Student: The target is a DUF1844 domain-containing protein from a Myxococcales bacterium: MTAPEPSLSDLAEFIAALALAAMGRSPIPGEELPVDRDRAQWLIGLIGKLEASLGPQVDATERQQIVQVLSQLRGLYAKL

The starting nanobody, numbered sequentially, is: EVQLVESGGGLVQAGGSLRLSCVASGITLGFNYIAWYRQPPGNERDWVATIAFRSTYYADSVKGRFTVSRDNAKNTLYLQMNSLEPEDTATYYCWDNVNEIWGQGTLVTVSS

Structure prediction before any mutation:
């Protein structure tokens, strides 16, 4: 009856999905989405602020997951 | 290093079910667009299904029979295949759109 408990990495992944869409990526093969470079940069920045705000109470594994998401998005953005 | 490893393939009778797994390493599956493709013998790879965060998408040929899901704690994507038919015989691959990486595939054979 209860939904799975969301994590901070789930939040980062949701924002990452929005950033991917802003970088033109579609989950359906052959589709192209409009690229909004400023929106993508802003959304990646939002994940960066989330990561920077993590305190020592946050699980090391969850922190690593957020850092990994951020790193991958920055790499994609640099190729945009 | 990013790797995708498929498993769960095998021989099954028509009308049967199988669940395939795709285990990822070096990436976080939750944010990527991860897809299942299949390559029938002697044919090109065909798209089967995609999972993108909270949404799932299916090719018409498998809609209602196949279900994609994931377990982020295990970094694993699943493909539940029900009501299998001989035309579902193929090597099944997972694909990571972000890293442009294919797994090595798992063979599914559906006999009549």
């Amino acid at each position: 009856m209860t939904a799975p408990e969301p994590s901070l990495s789930d939040l980062a992944e949701f924002i990452a999905a929005l950033a991917l869409a802003a970088m033109g990526r579609s989950p359906i093969p052959g589709e192209e989405l409009p690229v909004d470079r400023d929106r993508a940069q802003w959304l990646i920045g939002l994940i960066g602020k989330l990561e920077a705000s993590l305190g020592p109470q946050v699980d090391a594994t969850e922190r690593q997951q957020i850092v990994q998401v951020l790193s991958q998005l920055r790499g994609l953005y640099a190729k945009l | 290093e990013v790797q995708l490893v498929e498993s769960g393939g095998g021989l099954v009778q028509a009308g049967g079910s199988l669940r395939l797994s795709c285990v990822a390493s070096g990436i976080t599956l939750g944010f990527n667009y991860i897809a299942w493709y299949r390559q029938p013998p002697g044919n090109e790879r065909d798209w089967v299904a995609t999972i993108a965060f909270r949404s799932t998408y299916y090719a018409d040929s498998v809609k209602g029979r196949f279900t994609v899901s994931r377990d982020n704690a295990k970094n694993t994507l699943y493909l539940q295949m029900n009501s299998l038919e001989p035309e579902d015989t193929a090597t099944y691959y997972c694909w990571d759109n972000v890293n442009e990486i294919w797994g090595q595939g798992t063979l599914v054979t559906v006999s009549s």

Tutor: Every structure and outcome here is a model's prediction, with no binding measurements behind it.

Student: Do the binder swaps F53Y and N97L together improve, impair or maintain binding?

Tutor: They likely maintain it. In CDR2, Y53 rests against target E13 and F14, as F53 does. In CDR3, L97 keeps the backbone hydrogen bond to target R25 but trades the other for packing. Binder E100 gains a salt bridge to R25, while binder Y33 loses its hold on it, so the changes may cancel. The starting sequence remains the working design.

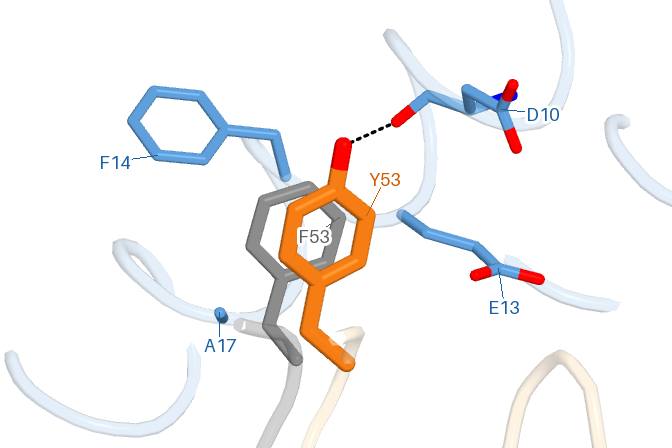
F53Y near target E13, F14 and A17, with the old side chain gray, the new one orange and target residues blue. Each close-up shows one of several predicted models, with close polar atoms joined by dashes; the text counts only contacts that most of the models share.

Student: Is the binder worse after G30R and V98L?

Tutor: No, it is predicted to bind better. In CDR1, glycine 30 only grazes target E13, whereas the positively charged arginine forms salt bridges with target D10 and E13 and packs against S9. In CDR3, L98 keeps target L76 and exchanges L20 for Q72. Charge pairing is a plausible reason, though neither swap can take sole credit. Both enter the working design.

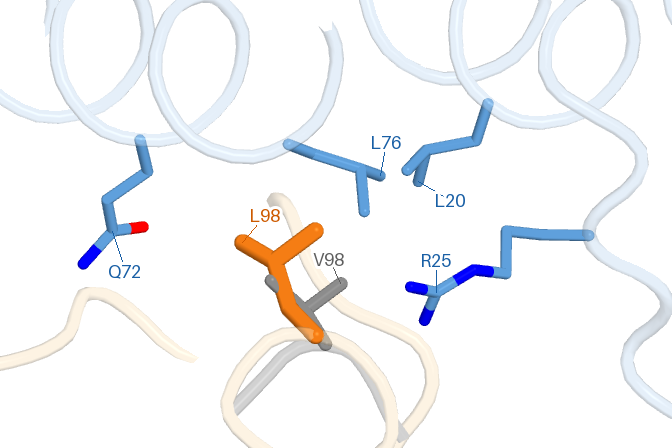
V98L near target L20, Q72 and L76.

Student: What does N32T do to binding?

Tutor: It greatly enhances predicted binding. N32 in CDR1 has no stable contact and T32 only brushes target L20, which explains little. However, binder L98 now also reaches target L20 and L73, and framework W47 reaches target I28. The compact, branched threonine may help seat the loops. This swap is carried forward.

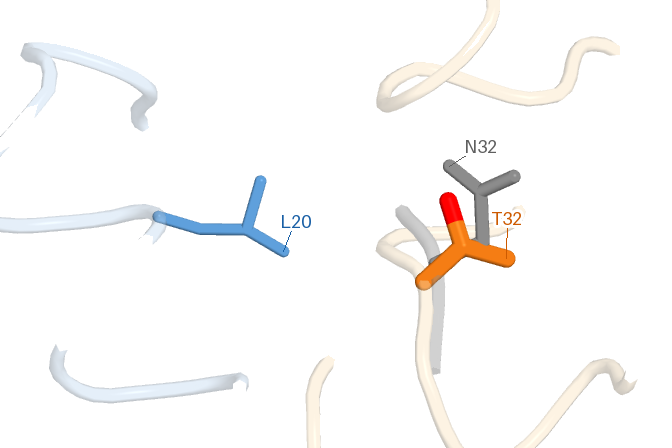
N32T beside target L20.

Student: Would Y33D improve, impair or maintain binding?

Tutor: It likely impairs it severely. The CDR1 tyrosine lies across target L20 and loop residues R25, S26 and P27; aspartate hardly reaches them. Even with an arginine nearby, a short acid apparently cannot replace the ring's broad surface. Y33 stays.

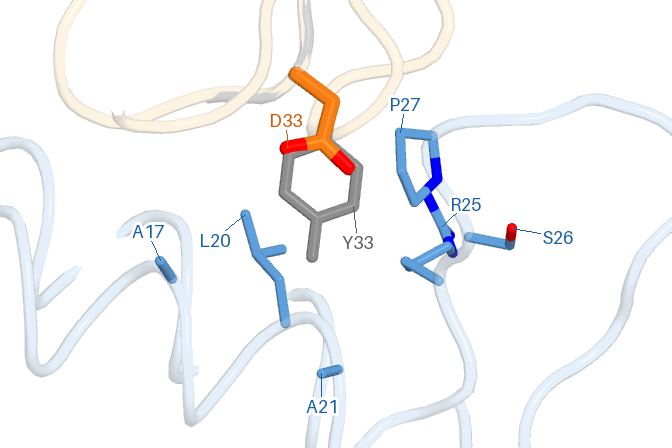
Y33D beside target L20, R25, S26 and P27.

Student: Does T32Q make a worse binder?

Tutor: Yes, a much worse one in the prediction. Glutamine hydrogen-bonds to target Q72, but binder G26 and N99 lose their contacts with that residue, and binder L98 loses target L73. The new bond seems to displace more useful interactions. T32 stays.

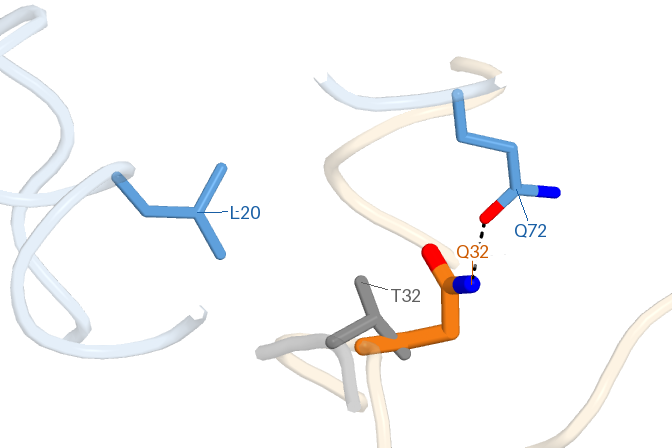
T32Q near target L20 and Q72.

Student: Explain the effect of Y57I.

Tutor: It leaves predicted binding about unchanged. The CDR2 tyrosine covers target P27 and I28, and isoleucine covers only P27. Binder W47 also loses I28, while binder Y33 regains a hydrogen bond to the backbone of target R25. The ring seems dispensable, but the working design keeps it.

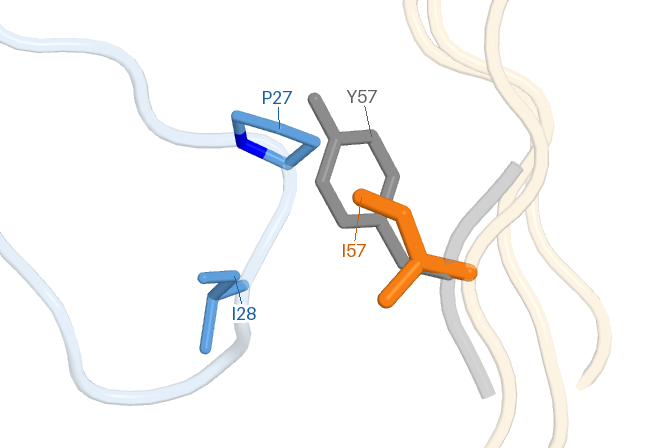
Y57I beside target P27 and I28.

Student: Estimate how F31T with F53G affects binding.

Tutor: The pair likely impairs it badly. F31 in CDR1 sits against target A12, E13, Q65 and V69; threonine keeps only V69. Glycine 53 gives up packing on target E13 and A17. Removing two rings probably leaves the target's helices poorly covered, though the blame cannot be divided. Neither swap is kept.

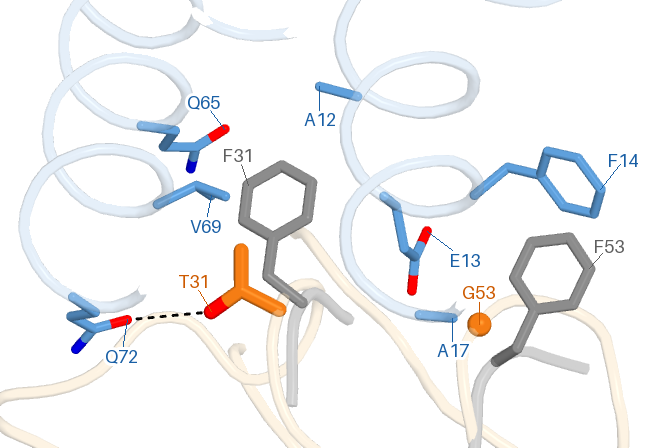
F31T and F53G near target A12, E13, A17, Q65 and V69.

Student: Is binding worse with N99Q?

Tutor: Yes, it is predicted to be worse. Both amides pack against target Q72, but the neighboring binder L98 loses target L20 and L73. The extra methylene may nudge CDR3 out of place. N99 stays.

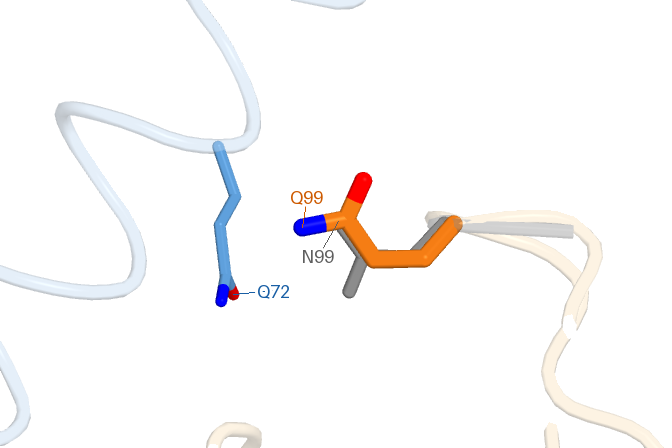
N99Q beside target Q72.

Student: What does F53Y do on its own?

Tutor: It enhances predicted binding. Tyrosine keeps the packing on target E13 and A17 and adds F14, perhaps because the hydroxyl-bearing ring fits a little more fully. Its earlier neutral showing came with N97L and a different background, so context may matter. Y53 joins the working design.

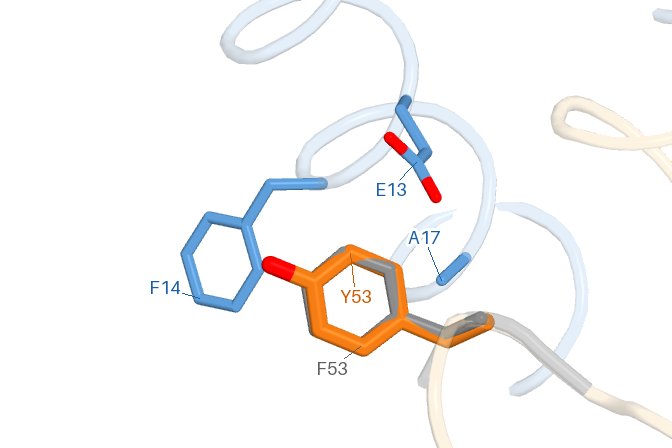
F53Y against target E13, F14 and A17.

Student: Does I27P improve, impair or maintain binding?

Tutor: It likely impairs it greatly. This CDR1 isoleucine only skims target Q68 and Q72. Proline packs on Q72, but the adjacent binder G26 loses its backbone hydrogen bonds to both glutamines. Proline's constrained backbone may reshape the loop. I27 stays.

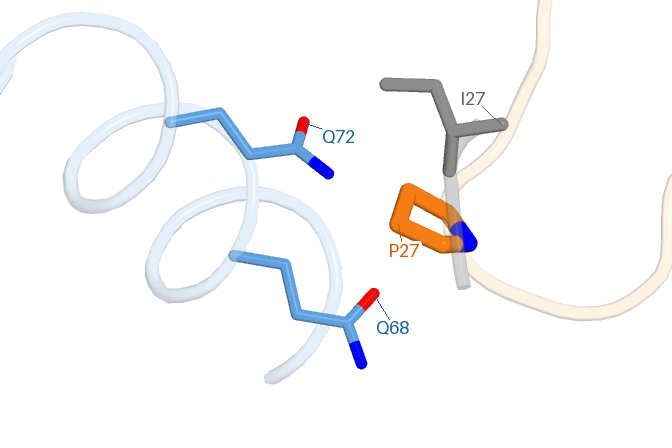
I27P near target Q68 and Q72.

Student: Do L98I and N99Y make the binder worse?

Tutor: Yes, far worse, the model predicts. L98 touches target L20, Q72, L73 and L76, while isoleucine retains only L20 and L76. Y99 scarcely meets Q72, where asparagine packs. Altered branching, added bulk or both could spoil the fit. Both are dropped.

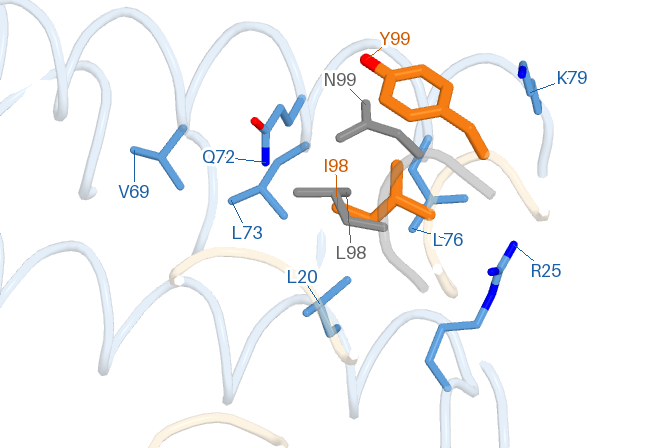
L98I and N99Y near target L20, Q72, L73 and L76.

Student: Explain what N99R does.

Tutor: It sharply impairs predicted binding. Arginine makes little contact with target Q72. Binder G26 loses its bond there too, and binder R54 loses its salt bridge to target E13. Every longer residue tried at 99 fares worse, suggesting limited room. N99 stays.

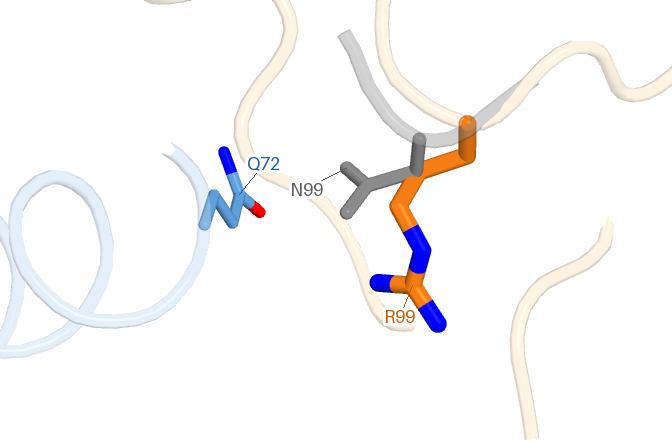
N99R beside target Q72.

Student: What is your estimate for T32N with R54G?

Tutor: They likely impair binding heavily. Asparagine gives up the light touch on target L20, and glycine in CDR2 removes salt bridges to target D10 and E13. Since T32N undoes an earlier large gain, the cost of losing R54 remains uncertain. Neither is kept.

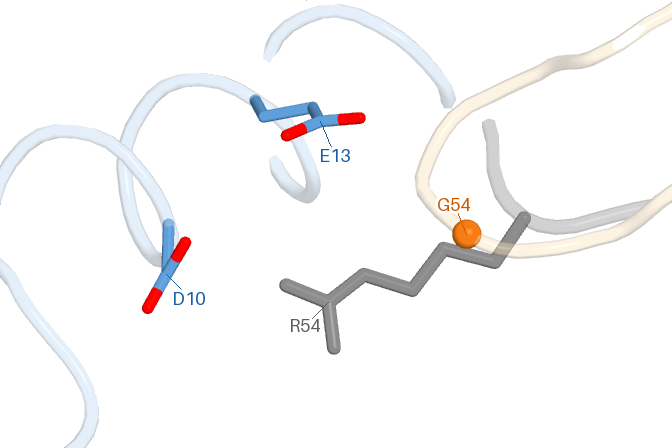
R54G near target D10 and E13.

Student: Is the binder worse with F31Y and E100Q?

Tutor: No, it is expected to bind about the same. Y31 preserves the phenylalanine's packing and adds a hydrogen bond to target S9. In CDR3, Q100 packs against target R25 instead of forming a salt bridge. The effects may be small or offsetting. The working design is unchanged.

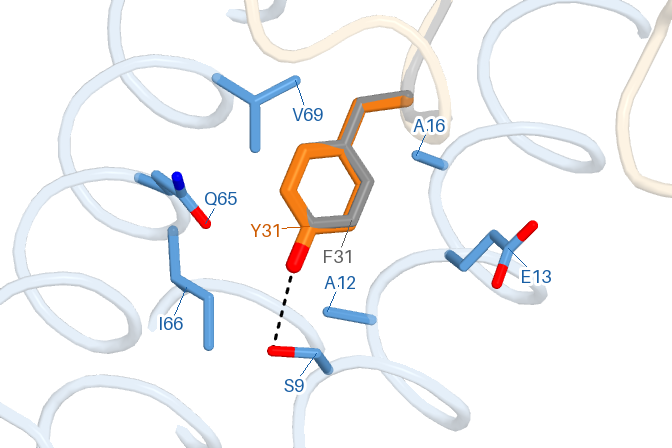
F31Y among target S9, A12, E13, Q65 and V69.

Student: What do F31Y and S55D do together?

Tutor: They leave predicted binding essentially unchanged. Y31 again keeps the packing and bonds to target S9, while neither serine nor aspartate at CDR2 position 55 steadily touches the target. The hydroxyl at 31 appears tolerated, without evident benefit. Neither swap is adopted.

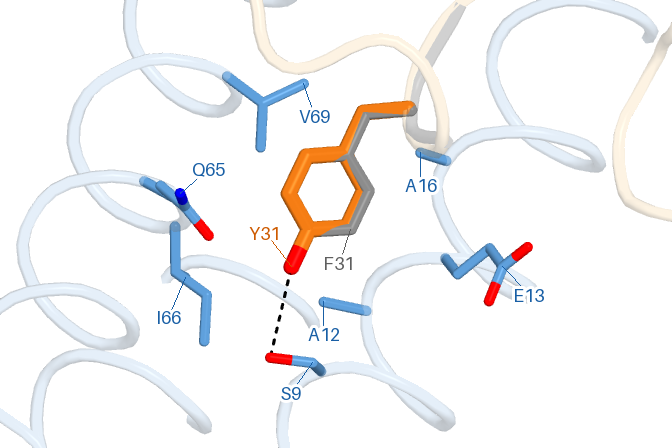
F31Y near target S9, A12, E13, Q65 and V69.

Student: Would Y53I improve, impair or maintain binding?

Tutor: It likely impairs it by a wide margin. Isoleucine keeps target E13 and A17 and gains A16 and L20, but loses F14. Binder G26 also loses both backbone bonds. A branched side chain may shift the binder where a flat ring seats it well. Y53 stays.

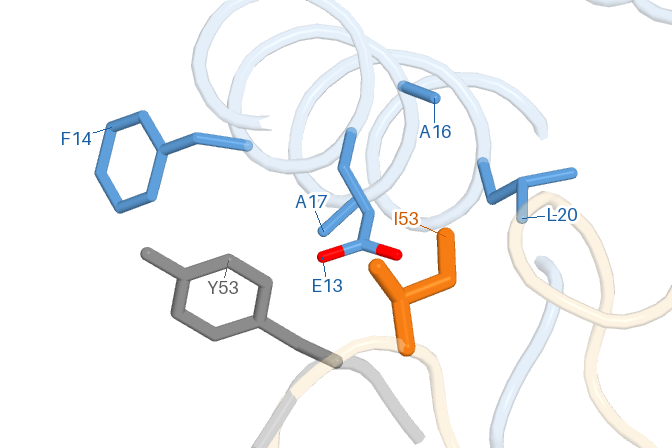
Y53I near target E13, F14, A16, A17 and L20.

Student: Is binding worse after I27L and F31E?

Tutor: Yes, predicted binding is much worse. L27 only grazes target Q68, no longer reaching Q72, and binder G26 loses its bonds to both. E31 abandons the ring's packing and brings a negative charge near target E13. Repulsion may contribute, but the swaps' effects cannot be separated. Both are discarded.

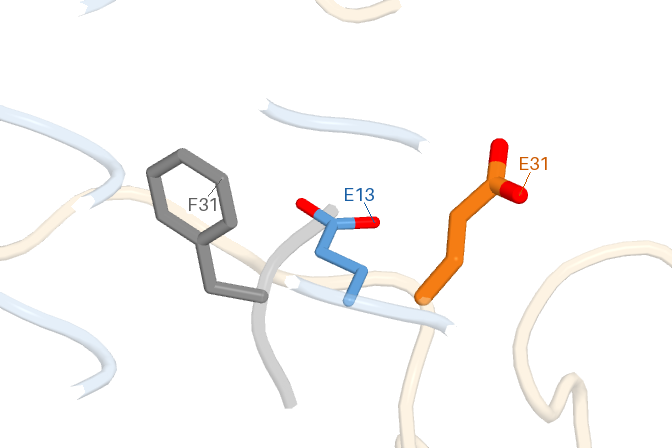
F31E near target E13, with the old binder laid onto the new pose.

Student: Explain the effect of F31V.

Tutor: It strongly impairs predicted binding. Valine keeps target V69 and picks up A16, Q72 and L73, but leaves A12, E13 and Q65. Binder G26 again loses both bonds. Hydrophobicity alone seems insufficient; the ring's size and shape probably position CDR1. F31 stays.

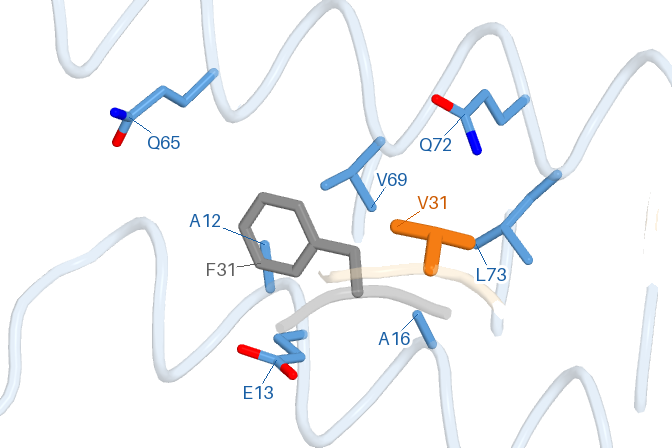
F31V among target A12, E13, A16, Q65, V69, Q72 and L73.

Student: Does L98F improve, impair or maintain binding?

Tutor: It likely impairs it greatly. Phenylalanine keeps target Q72 and L76 but loses L20 and L73, and the salt bridge from binder R54 to target E13 disappears. The rigid ring may be too bulky to settle where leucine does. L98 stays.

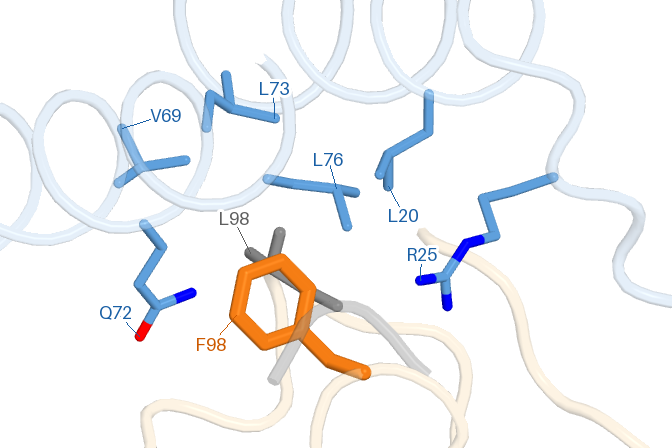
L98F near target L20, Q72, L73 and L76.

Student: Which candidate is best overall?

Tutor: The one carrying G30R, N32T, F53Y and V98L, predicted with a confident interface and far better binding than the start: EVQLVESGGGLVQAGGSLRLSCVASGITLRFTYIAWYRQPPGNERDWVATIAYRSTYYADSVKGRFTVSRDNAKNTLYLQMNSLEPEDTATYYCWDNLNEIWGQGTLVTVSS

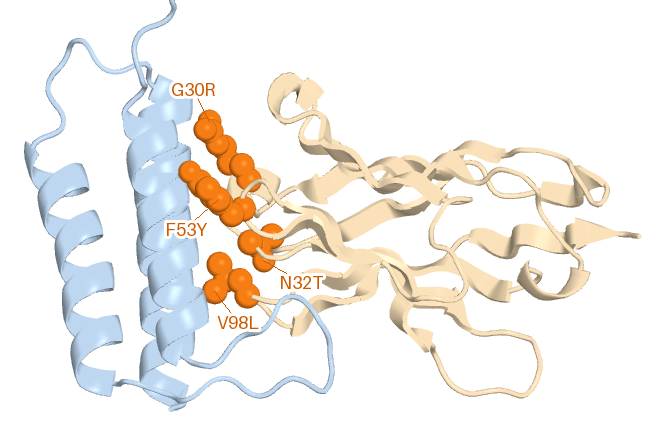
The final complex, with the target pale blue, the binder pale orange and side chains that differ from the start as orange spheres.

Student: So what does this target want from a binder?

Tutor: The predictions favor three aromatic anchors: phenylalanine or tyrosine at 31 against target A12, E13, Q65 and V69; tyrosine at 33 across target L20 and the R25 to P27 loop; and tyrosine at 53 against target E13, F14 and A17. They favor leucine at 98 among target L20, L73 and L76, with compact threonine at 32 and asparagine at 99. Arginines at 30 and 54 complement acidic target D10 and E13, though neither is assessed alone. Positions 55, 57 and 100 look more forgiving.

They disfavor replacing the anchors with small, branched or acidic residues, enlarging 32 or 99, and placing a ring at 98 or proline at 27. Many poorer candidates also lose backbone bonds from binder G26 to target Q68 or Q72, so a new contact is best judged alongside what it disturbs.